# Antibody mutations at the surface of PqqD

The target was coenzyme PQQ synthesis protein D (PqqD) from Demequina, possibly a single domain of it: MIPDDALVTATWDDLIERDGQALALSGNDVSLLSELATAAVLFCAEGDATVSAIAAHLEELFGAPEGADTSAAVREVLTTLQNRGVVSITG

The starting binder was an antibody Fv: VH: QVQLQQPGAELVKPGASVRLSCKASGYTPKSYMMYWVRQRPGQGLQSIGGIDTYRDSINFNERFKTKATLTVDKSSSIAYLQLNSLTSEDSAVYYCTRYQVTLGGTILDYWGQGTLVTVSA VL: DIQMTQTTSSLSASLGDRVTISCRASQDVYDYLNWYQQKPDGTVKLLIYYASNLQSGVSSRFSGSGSGTDYSLTIKNLEQEDIATYFCQQNIFGKWTFGGGTKLEIK

Predicted starting complex, target first:
Amino acid sequence: MIPDDALVTATWDDLIERDGQALALSGNDVSLLSELATAAVLFCAEGDATVSAIAAHLEELFGAPEGADTSAAVREVLTTLQNRGVVSITG
Amino acid sequence: QVQLQQPGAELVKPGASVRLSCKASGYTPKSYMMYWVRQRPGQGLQSIGGIDTYRDSINFNERFKTKATLTVDKSSSIAYLQLNSLTSEDSAVYYCTRYQVTLGGTILDYWGQGTLVTVSA
Amino acid sequence: DIQMTQTTSSLSASLGDRVTISCRASQDVYDYLNWYQQKPDGTVKLLIYYASNLQSGVSSRFSGSGSGTDYSLTIKNLEQEDIATYFCQQNIFGKWTFGGGTKLEIK
Repeated sequence: MIPDDALVTATWDDLIERDGQALALSGNDVSLLSELATAAVLFCAEGDATVSAIAAHLEELFGAPEGADTSAAVREVLTTLQNRGVVSITG
Repeated sequence: QVQLQQPGAELVKPGASVRLSCKASGYTPKSYMMYWVRQRPGQGLQSIGGIDTYRDSINFNERFKTKATLTVDKSSSIAYLQLNSLTSEDSAVYYCTRYQVTLGGTILDYWGQGTLVTVSA
Repeated sequence: DIQMTQTTSSLSASLGDRVTISCRASQDVYDYLNWYQQKPDGTVKLLIYYASNLQSGVSSRFSGSGSGTDYSLTIKNLEQEDIATYFCQQNIFGKWTFGGGTKLEIK
């Protein structure tokens, strides 16, 4: 399980944002990010951030998820983004 | 249990305006994310637009930008769709639906029963 | 605007059948594709989101598949309660559009 103090670094090659969603290029892969994933990635683009800081930022922007642990949702998003080469998680 | 309560019908004259209500209950949100869809008789679902008072955003389908206005009364938990300059082509069922931002995009997870708007002289 | 096409407007099947409803987008929607059921009384319900995820409380007889521009909804073991019109809907870039709908009838 990714710890709350794990550090997240942006690793995409290029990013184009439109209407709250970003297209991310990493190598030859193009991914359209959800609004939630886009906000996480843009936050990390301003500087490396911990999982807990990303979670707080997403709750500020979108409110707490109904019936779900915010940190669990964030970890799932970040894992998906790492698998796509969009972020790197260390910690 | 989440419920979206809409009046069943509205009868209006051509050229008038109408304000359709959608009362949310069964949850206590700090903001309101409500989407509106219309369905003319015998036709499919057509997006009107949505309002998100948490992120202070309103998004319209292009053809409704001048026809419709979206607002929310946070104190009463009522979302409103106002339709202007009504014609017979505006006769339809108008649905409100709650939208949620999820990992898999945005979903319309609870729907009102719809309000039948009839525009008739 | 992204156009969503459901070529089959009406479909007739027997109880117990497996049916597949098709939906095509005018451009890649990156699996941001939802399916909705509208019962004859007008009641609307979300079935599938993000192309293949089953919404909570929805029967596992429903499944979604597809990618890119081509998506499908499959209903297995067709039941009387499945009489409805089915709509696909793309949800990218804040300007969402529905397909024209496929009306399912039981013969």

The site combined strand residues Arg18, Gln21, Leu23 and Leu32, helical residues including Glu35 and Leu58 through Phe62, and loop residues such as Ser34 and Glu66. Numbering is sequential along each chain. Antibody residues are marked heavy or light, and the rest belong to PqqD. All structures and binding effects here were computed, not measured, and may be mistaken.

## Heavy p.Tyr27Asn + light p.Phe93Glu

Heavy Tyr27 grazed Glu66. Light Phe93, in CDR-L3, rested against Arg18, Asp19, Gln21 and Leu32, its backbone hydrogen-bonded to Gln21. The variant was a far poorer predicted binder than the start. No reliable pose emerged, so neither mutation could be singled out.

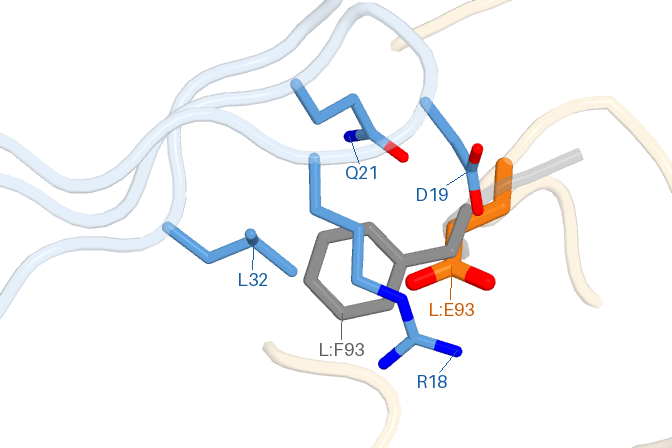
Light p.Phe93Glu beside Arg18, Asp19, Gln21 and Leu32, with the old side chain gray, the new one orange and the target blue. Only one of the repeated predictions is pictured each time, with dashes for its possible hydrogen bonds; the description keeps to bonds found in a majority of the models.

## Heavy p.Met33Arg + light p.Asn91Asp

Heavy Met33, in CDR-H1, only brushed Phe62, as light Asn91 did Gln21. The pair was predicted to boost binding and became the running best. Heavy Arg33 hydrogen-bonded to the Phe62 backbone, light Asp91 stayed marginal, and heavy Tyr27 settled against Glu66. The new bond plausibly helped, but neither mutation was tested alone.

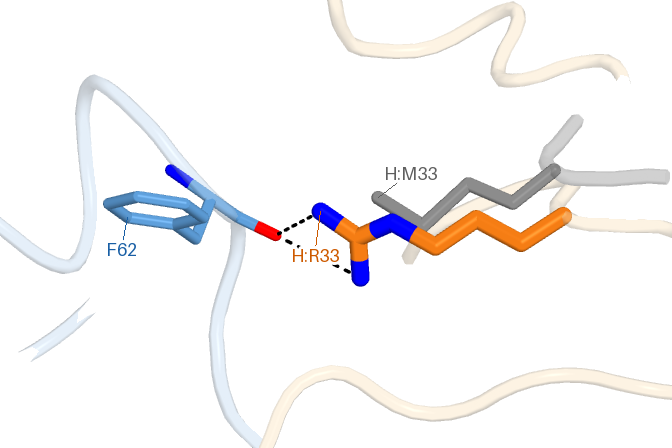
Heavy p.Met33Arg beside Phe62.

## Heavy p.Arg55Leu

Heavy Arg55, in CDR-H2, formed a salt bridge with Glu35 and leaned on Phe62. Leucine brought a predicted loss. It scarcely reached Leu61 and Phe62, suggesting that arginine's length and charge both suited this spot.

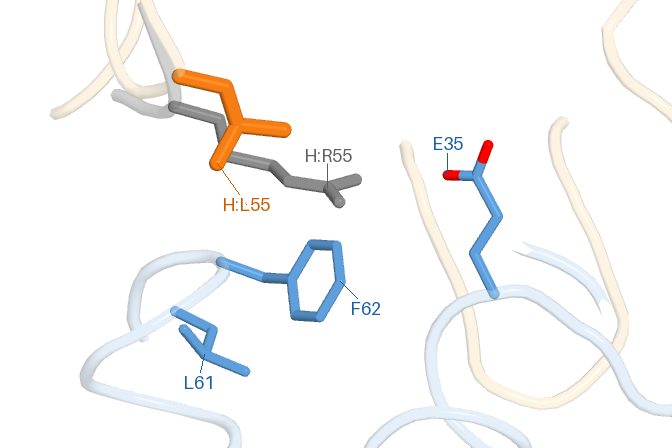
Heavy p.Arg55Leu with Glu35, Leu61 and Phe62.

## Light p.Phe93Leu

This mutation replaced the ring lying across Arg18, Asp19, Gln21 and Leu32. It was computed to be unfavorable. Leucine kept only the packing and backbone bond with Gln21, so hydrophobicity alone apparently could not replace a broad, flat ring.

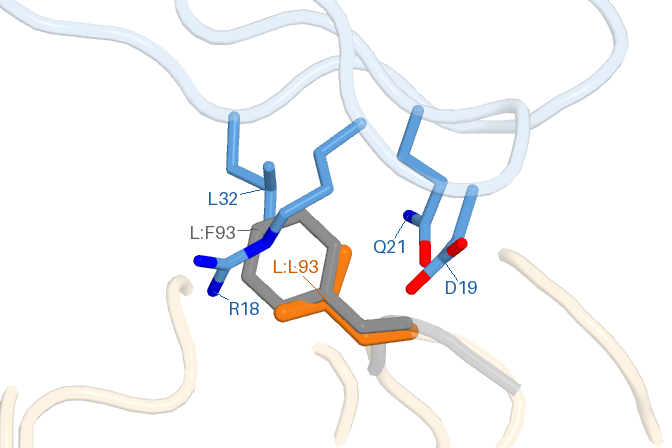
Light p.Phe93Leu with Arg18, Asp19, Gln21 and Leu32.

## Heavy p.Arg55Pro

Proline replaced the arginine that paired with Glu35 and touched Phe62. The change was predicted to destabilize the complex. Proline made no lasting contact, heavy Tyr54 lost Gly63 and its bond to the Glu59 backbone, and heavy Tyr27 left Glu66. Besides removing the charge, proline may have distorted the loop.

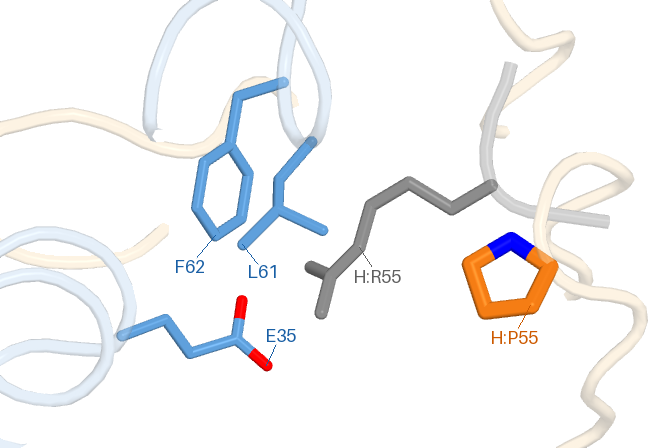
Heavy p.Arg55Pro near Glu35, Leu61 and Phe62.

## Light p.Lys95Arg

Light Lys95, in CDR-L3, had no stable target contact. Predicted binding was essentially unchanged, and lysine stayed. The arginine sat near the similarly charged Arg18, offering no evident advantage.

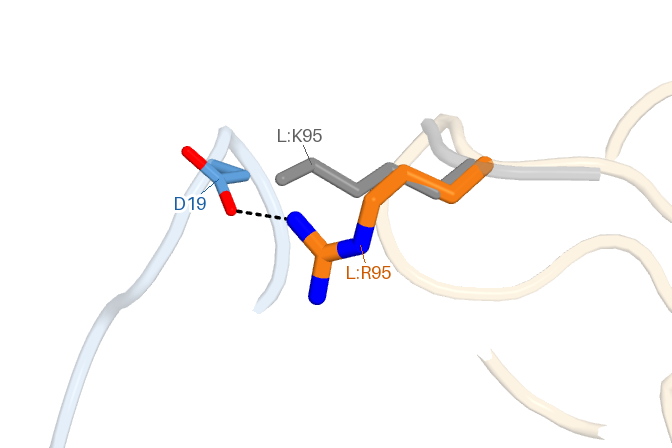
Light p.Lys95Arg near Asp19.

## Heavy p.Leu103Phe

Heavy Leu103, in CDR-H3, touched Glu76 and Val77 and bonded to Ser34 through its backbone. Phenylalanine gave a predicted gain and joined the running best. It kept that bond and nestled among Leu36, Ala37, Leu58, Ala73, Val74 and Val77, while heavy Val101 reached Leu36. The larger ring probably filled this hydrophobic pocket between helices more completely.

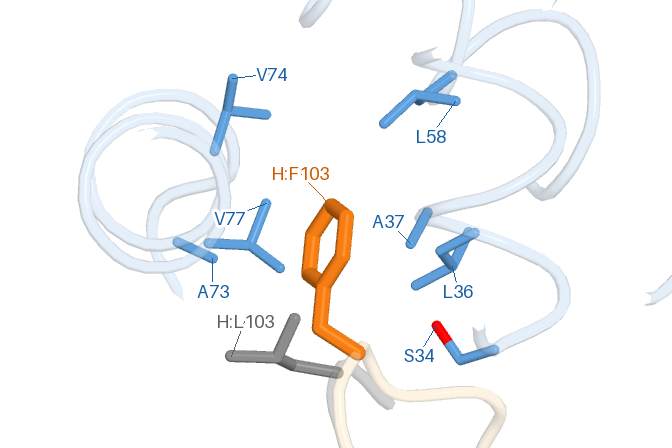
Heavy p.Leu103Phe with Ser34, Leu36, Ala37, Leu58, Ala73, Val74 and Val77.

## Heavy p.Arg98Gly + light p.Tyr30Leu

In the running best, heavy Arg98 skimmed Glu66, and light Tyr30, in CDR-L1, covered Leu23 and Leu32. Together the mutations were predicted to diminish binding sharply. Glycine held no contact, and leucine retained only Leu32. Reduced hydrophobic cover, the missing charge or a looser CDR-H3 could each have contributed.

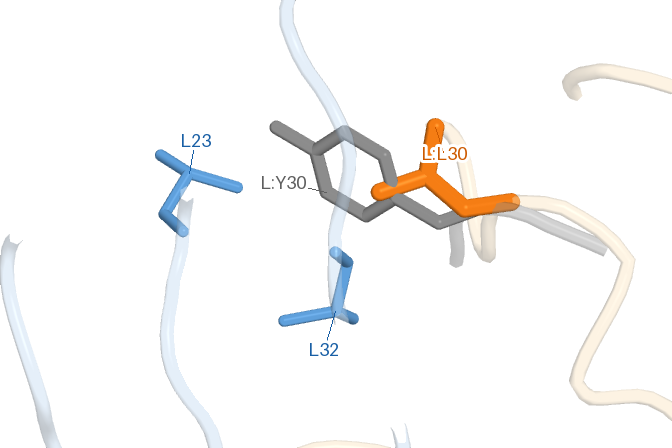
Light p.Tyr30Leu beside Leu23 and Leu32.

## Heavy p.Gly105Asp

Heavy Gly105, in CDR-H3, made glancing contact with Ser34. The aspartate variant was a poorer predicted binder. That contact remained faint, and heavy Phe103 lost Ala37. Perhaps the loop needed glycine's flexibility, or the acidic surroundings disfavored another negative charge.

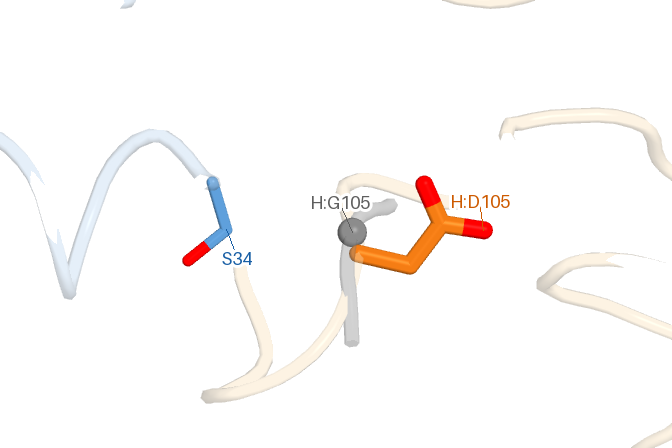
Heavy p.Gly105Asp beside Ser34.

## Heavy p.Asp52Leu

Heavy Asp52, in CDR-H2, had no persistent contact with PqqD. Replacing it caused a large predicted loss. Leucine made none either, but heavy Tyr54 lost Gly63 and its bonds to the Glu59 and Glu60 backbone. Heavy Tyr99 gained a bond to Glu35, and heavy Asp109 approached the like-charged Glu66. The aspartate probably organized its loop from within.

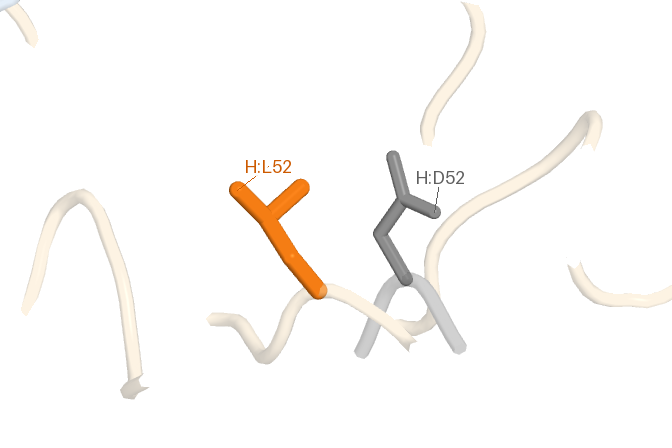
Heavy p.Asp52Leu, with no target residue close enough to draw.

## Light p.Phe93His

Histidine took the place of the ring against Arg18, Asp19, Gln21 and Leu32. The predicted effect was neutral, and phenylalanine stayed. Histidine lay on Arg18 and Asp19, hydrogen-bonded to Arg18 and kept the backbone bond to Gln21. Heavy Ser31 and Gln100 gained bonds to Glu66, while heavy Phe103 traded Leu36, Ala37 and Leu58 for Glu76. New polar contacts may have offset lost packing.

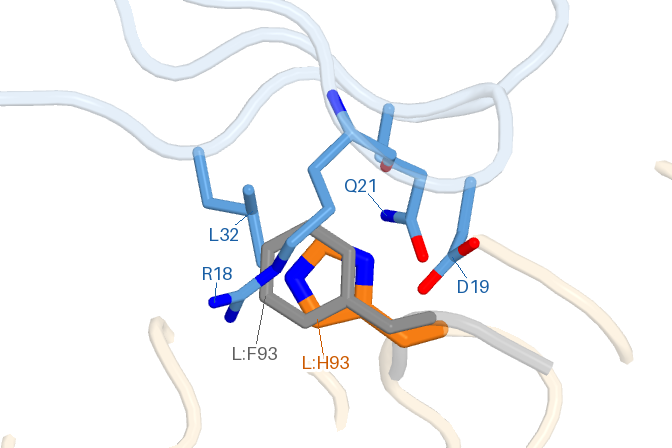
Light p.Phe93His with Arg18, Asp19, Gln21 and Leu32.

## Light p.Lys95His

This mutation altered a lysine with no firm hold on PqqD. It made little difference to predicted binding and was not kept. Histidine found no steady partner either, consistent with a tolerant, peripheral position.

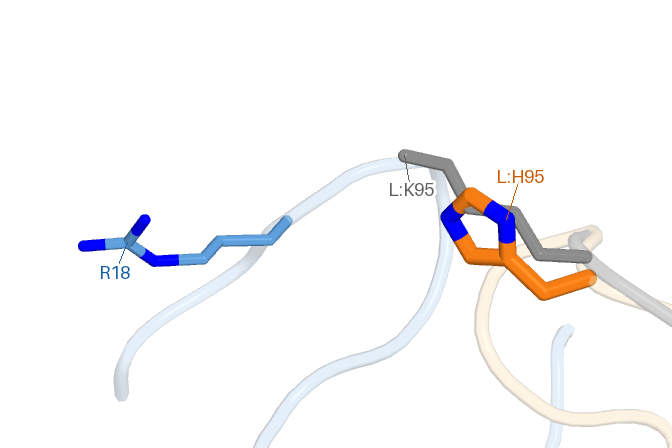
Light p.Lys95His near Arg18.

## Heavy p.Gly104Thr

Heavy Gly104, next to heavy Phe103, made no sustained target contact. Threonine was predicted to stabilize the complex and entered the running best. It made none either, so contacts did not explain the result, though it might have steadied the loop.

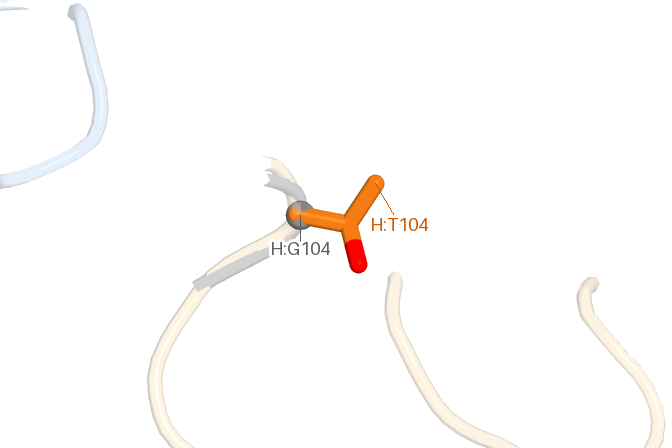
Heavy p.Gly104Thr, with no target residue near enough to show.

## Heavy p.Phe103Ile

Heavy Phe103 occupied the pocket of Leu36, Ala37, Leu58, Ala73, Val74 and Val77. Isoleucine was computed to be unfavorable. It kept the Ser34 bond but lost Ala37, Leu58 and Val74, and heavy Tyr54 no longer lay against Glu60. Like the original leucine, it seemed too small for the pocket.

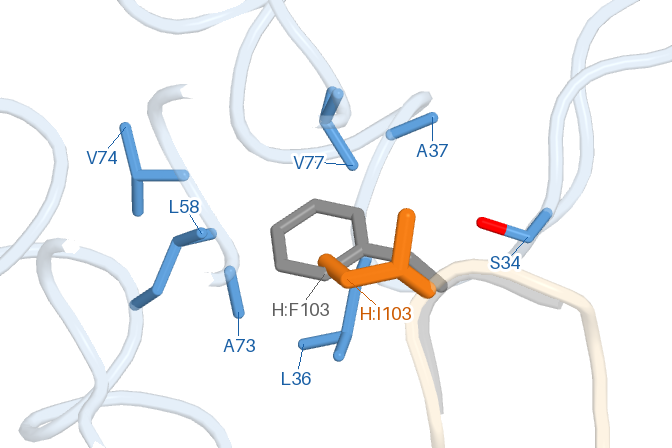
Heavy p.Phe103Ile with Ser34, Leu36, Ala37, Leu58, Ala73, Val74 and Val77.

## Heavy p.Phe103Ile + heavy p.Gly105Asp

These mutations replaced the pocket-filling ring and the glycine grazing Ser34. The predicted loss was large. Isoleucine kept the Ser34 bond but packed only against Ala73, Glu76 and Val77, and aspartate remained marginal. Heavy Arg33 gained packing with Phe62, while heavy Tyr54 lost its Glu60 bond. Each mutation had been unfavorable alone, and their costs appeared to accumulate.

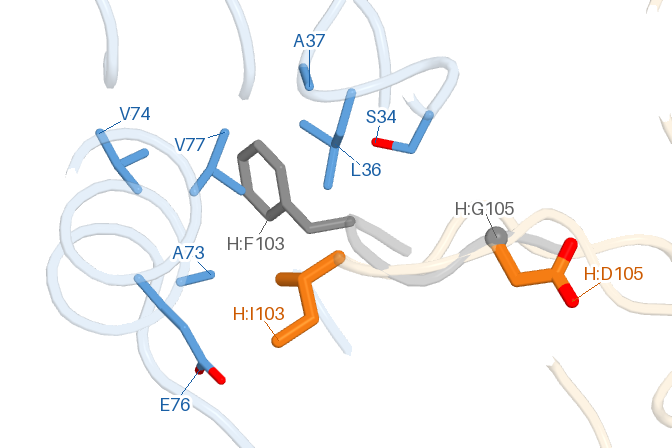
Heavy p.Phe103Ile + heavy p.Gly105Asp near Ser34, Leu36, Ala73, Glu76 and Val77.

## Heavy p.Tyr54Asn + heavy p.Arg55Leu

Heavy Tyr54 lay along Glu60 through Gly63 and bonded to the Glu59 and Glu60 backbone, while heavy Arg55 engaged Glu35 and Phe62. The variant was predicted to diminish binding. Asparagine bonded to the Glu60 and Leu61 backbone without the ring's packing, leucine made only faint contacts, and heavy Val101 reached Glu35. Because heavy p.Arg55Leu had been unfavorable alone, asparagine's share was unclear.

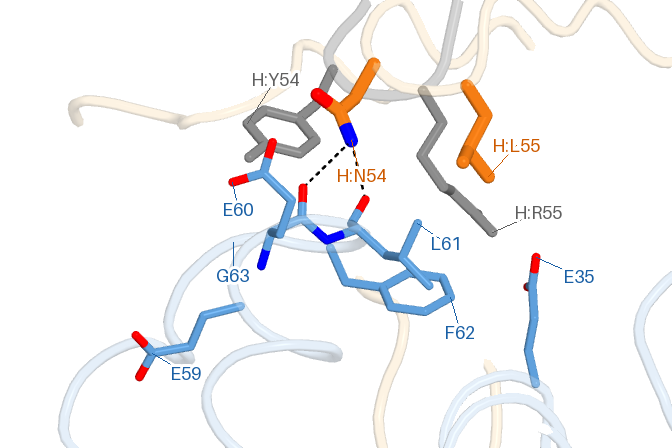
Heavy p.Tyr54Asn + heavy p.Arg55Leu with Glu35 and Glu59 through Gly63.

## Heavy p.Arg55His + light p.Asp91Tyr

Heavy Arg55 held Glu35 and Phe62, whereas light Asp91 hardly met Gln21. The result was a much poorer predicted binder. Histidine stayed on Phe62 and bonded to the Leu61 backbone, and tyrosine bonded to Glu35. These bonds seemingly could not replace the salt bridge, although tyrosine's bulk may have carried its own cost.

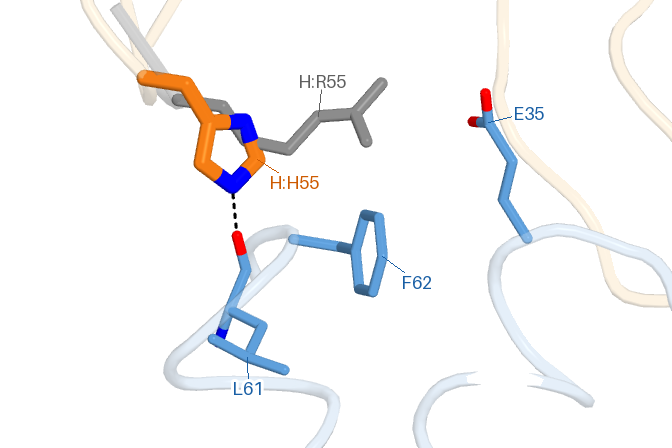
Heavy p.Arg55His with Glu35, Leu61 and Phe62.

## Heavy p.Asp52Leu

Heavy Asp52, still without a steady target partner, was mutated again, now with heavy Thr104 present. The change was computed to be strongly unfavorable. Leucine stayed out of contact, and heavy Tyr54 lost its Glu59 and Glu60 backbone bonds and its packing on Glu60, reinforcing the inference that aspartate supported the loop.

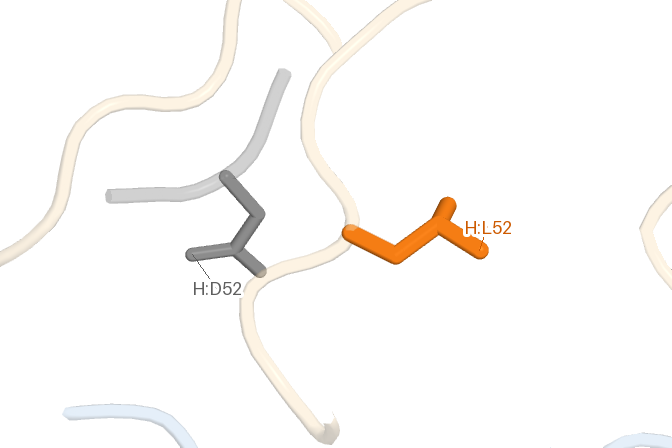
Heavy p.Asp52Leu, with no target residue within drawing range.

## The overall best design

The best design carried heavy p.Met33Arg + heavy p.Leu103Phe + heavy p.Gly104Thr + light p.Asn91Asp. It was a far better predicted binder than the start, with a confidently modelled interface.

Its sequence was: VH: QVQLQQPGAELVKPGASVRLSCKASGYTPKSYRMYWVRQRPGQGLQSIGGIDTYRDSINFNERFKTKATLTVDKSSSIAYLQLNSLTSEDSAVYYCTRYQVTFTGTILDYWGQGTLVTVSA VL: DIQMTQTTSSLSASLGDRVTISCRASQDVYDYLNWYQQKPDGTVKLLIYYASNLQSGVSSRFSGSGSGTDYSLTIKNLEQEDIATYFCQQDIFGKWTFGGGTKLEIK

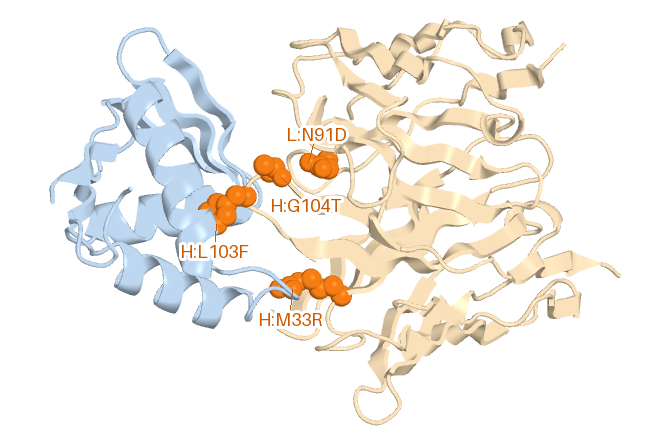
The final complex, with PqqD pale blue, the antibody pale orange and side chains differing from the start as orange spheres.

## What the predictions favored against PqqD

The predictions favored a large aromatic at heavy 103 for the helical pocket, arginine at heavy 55 for Glu35, and a ring, phenylalanine or histidine, at light 93 beside Arg18 and Gln21. Heavy Arg33 and Tyr54 held the backbone between Glu59 and Phe62, heavy Arg98 paired with Glu66, and light Tyr30 and Tyr32 covered the Leu32 region, though none of these was tested alone.

Residues with little or no target contact mattered too: the predictions favored aspartate at heavy 52, threonine at heavy 104 and glycine at heavy 105, while light 95 tolerated both substitutions tried. They argued against smaller aliphatic side chains at heavy 103 or light 93, losing the positive charge at heavy 55, adding an acid at heavy 105, and putting leucine at heavy 52.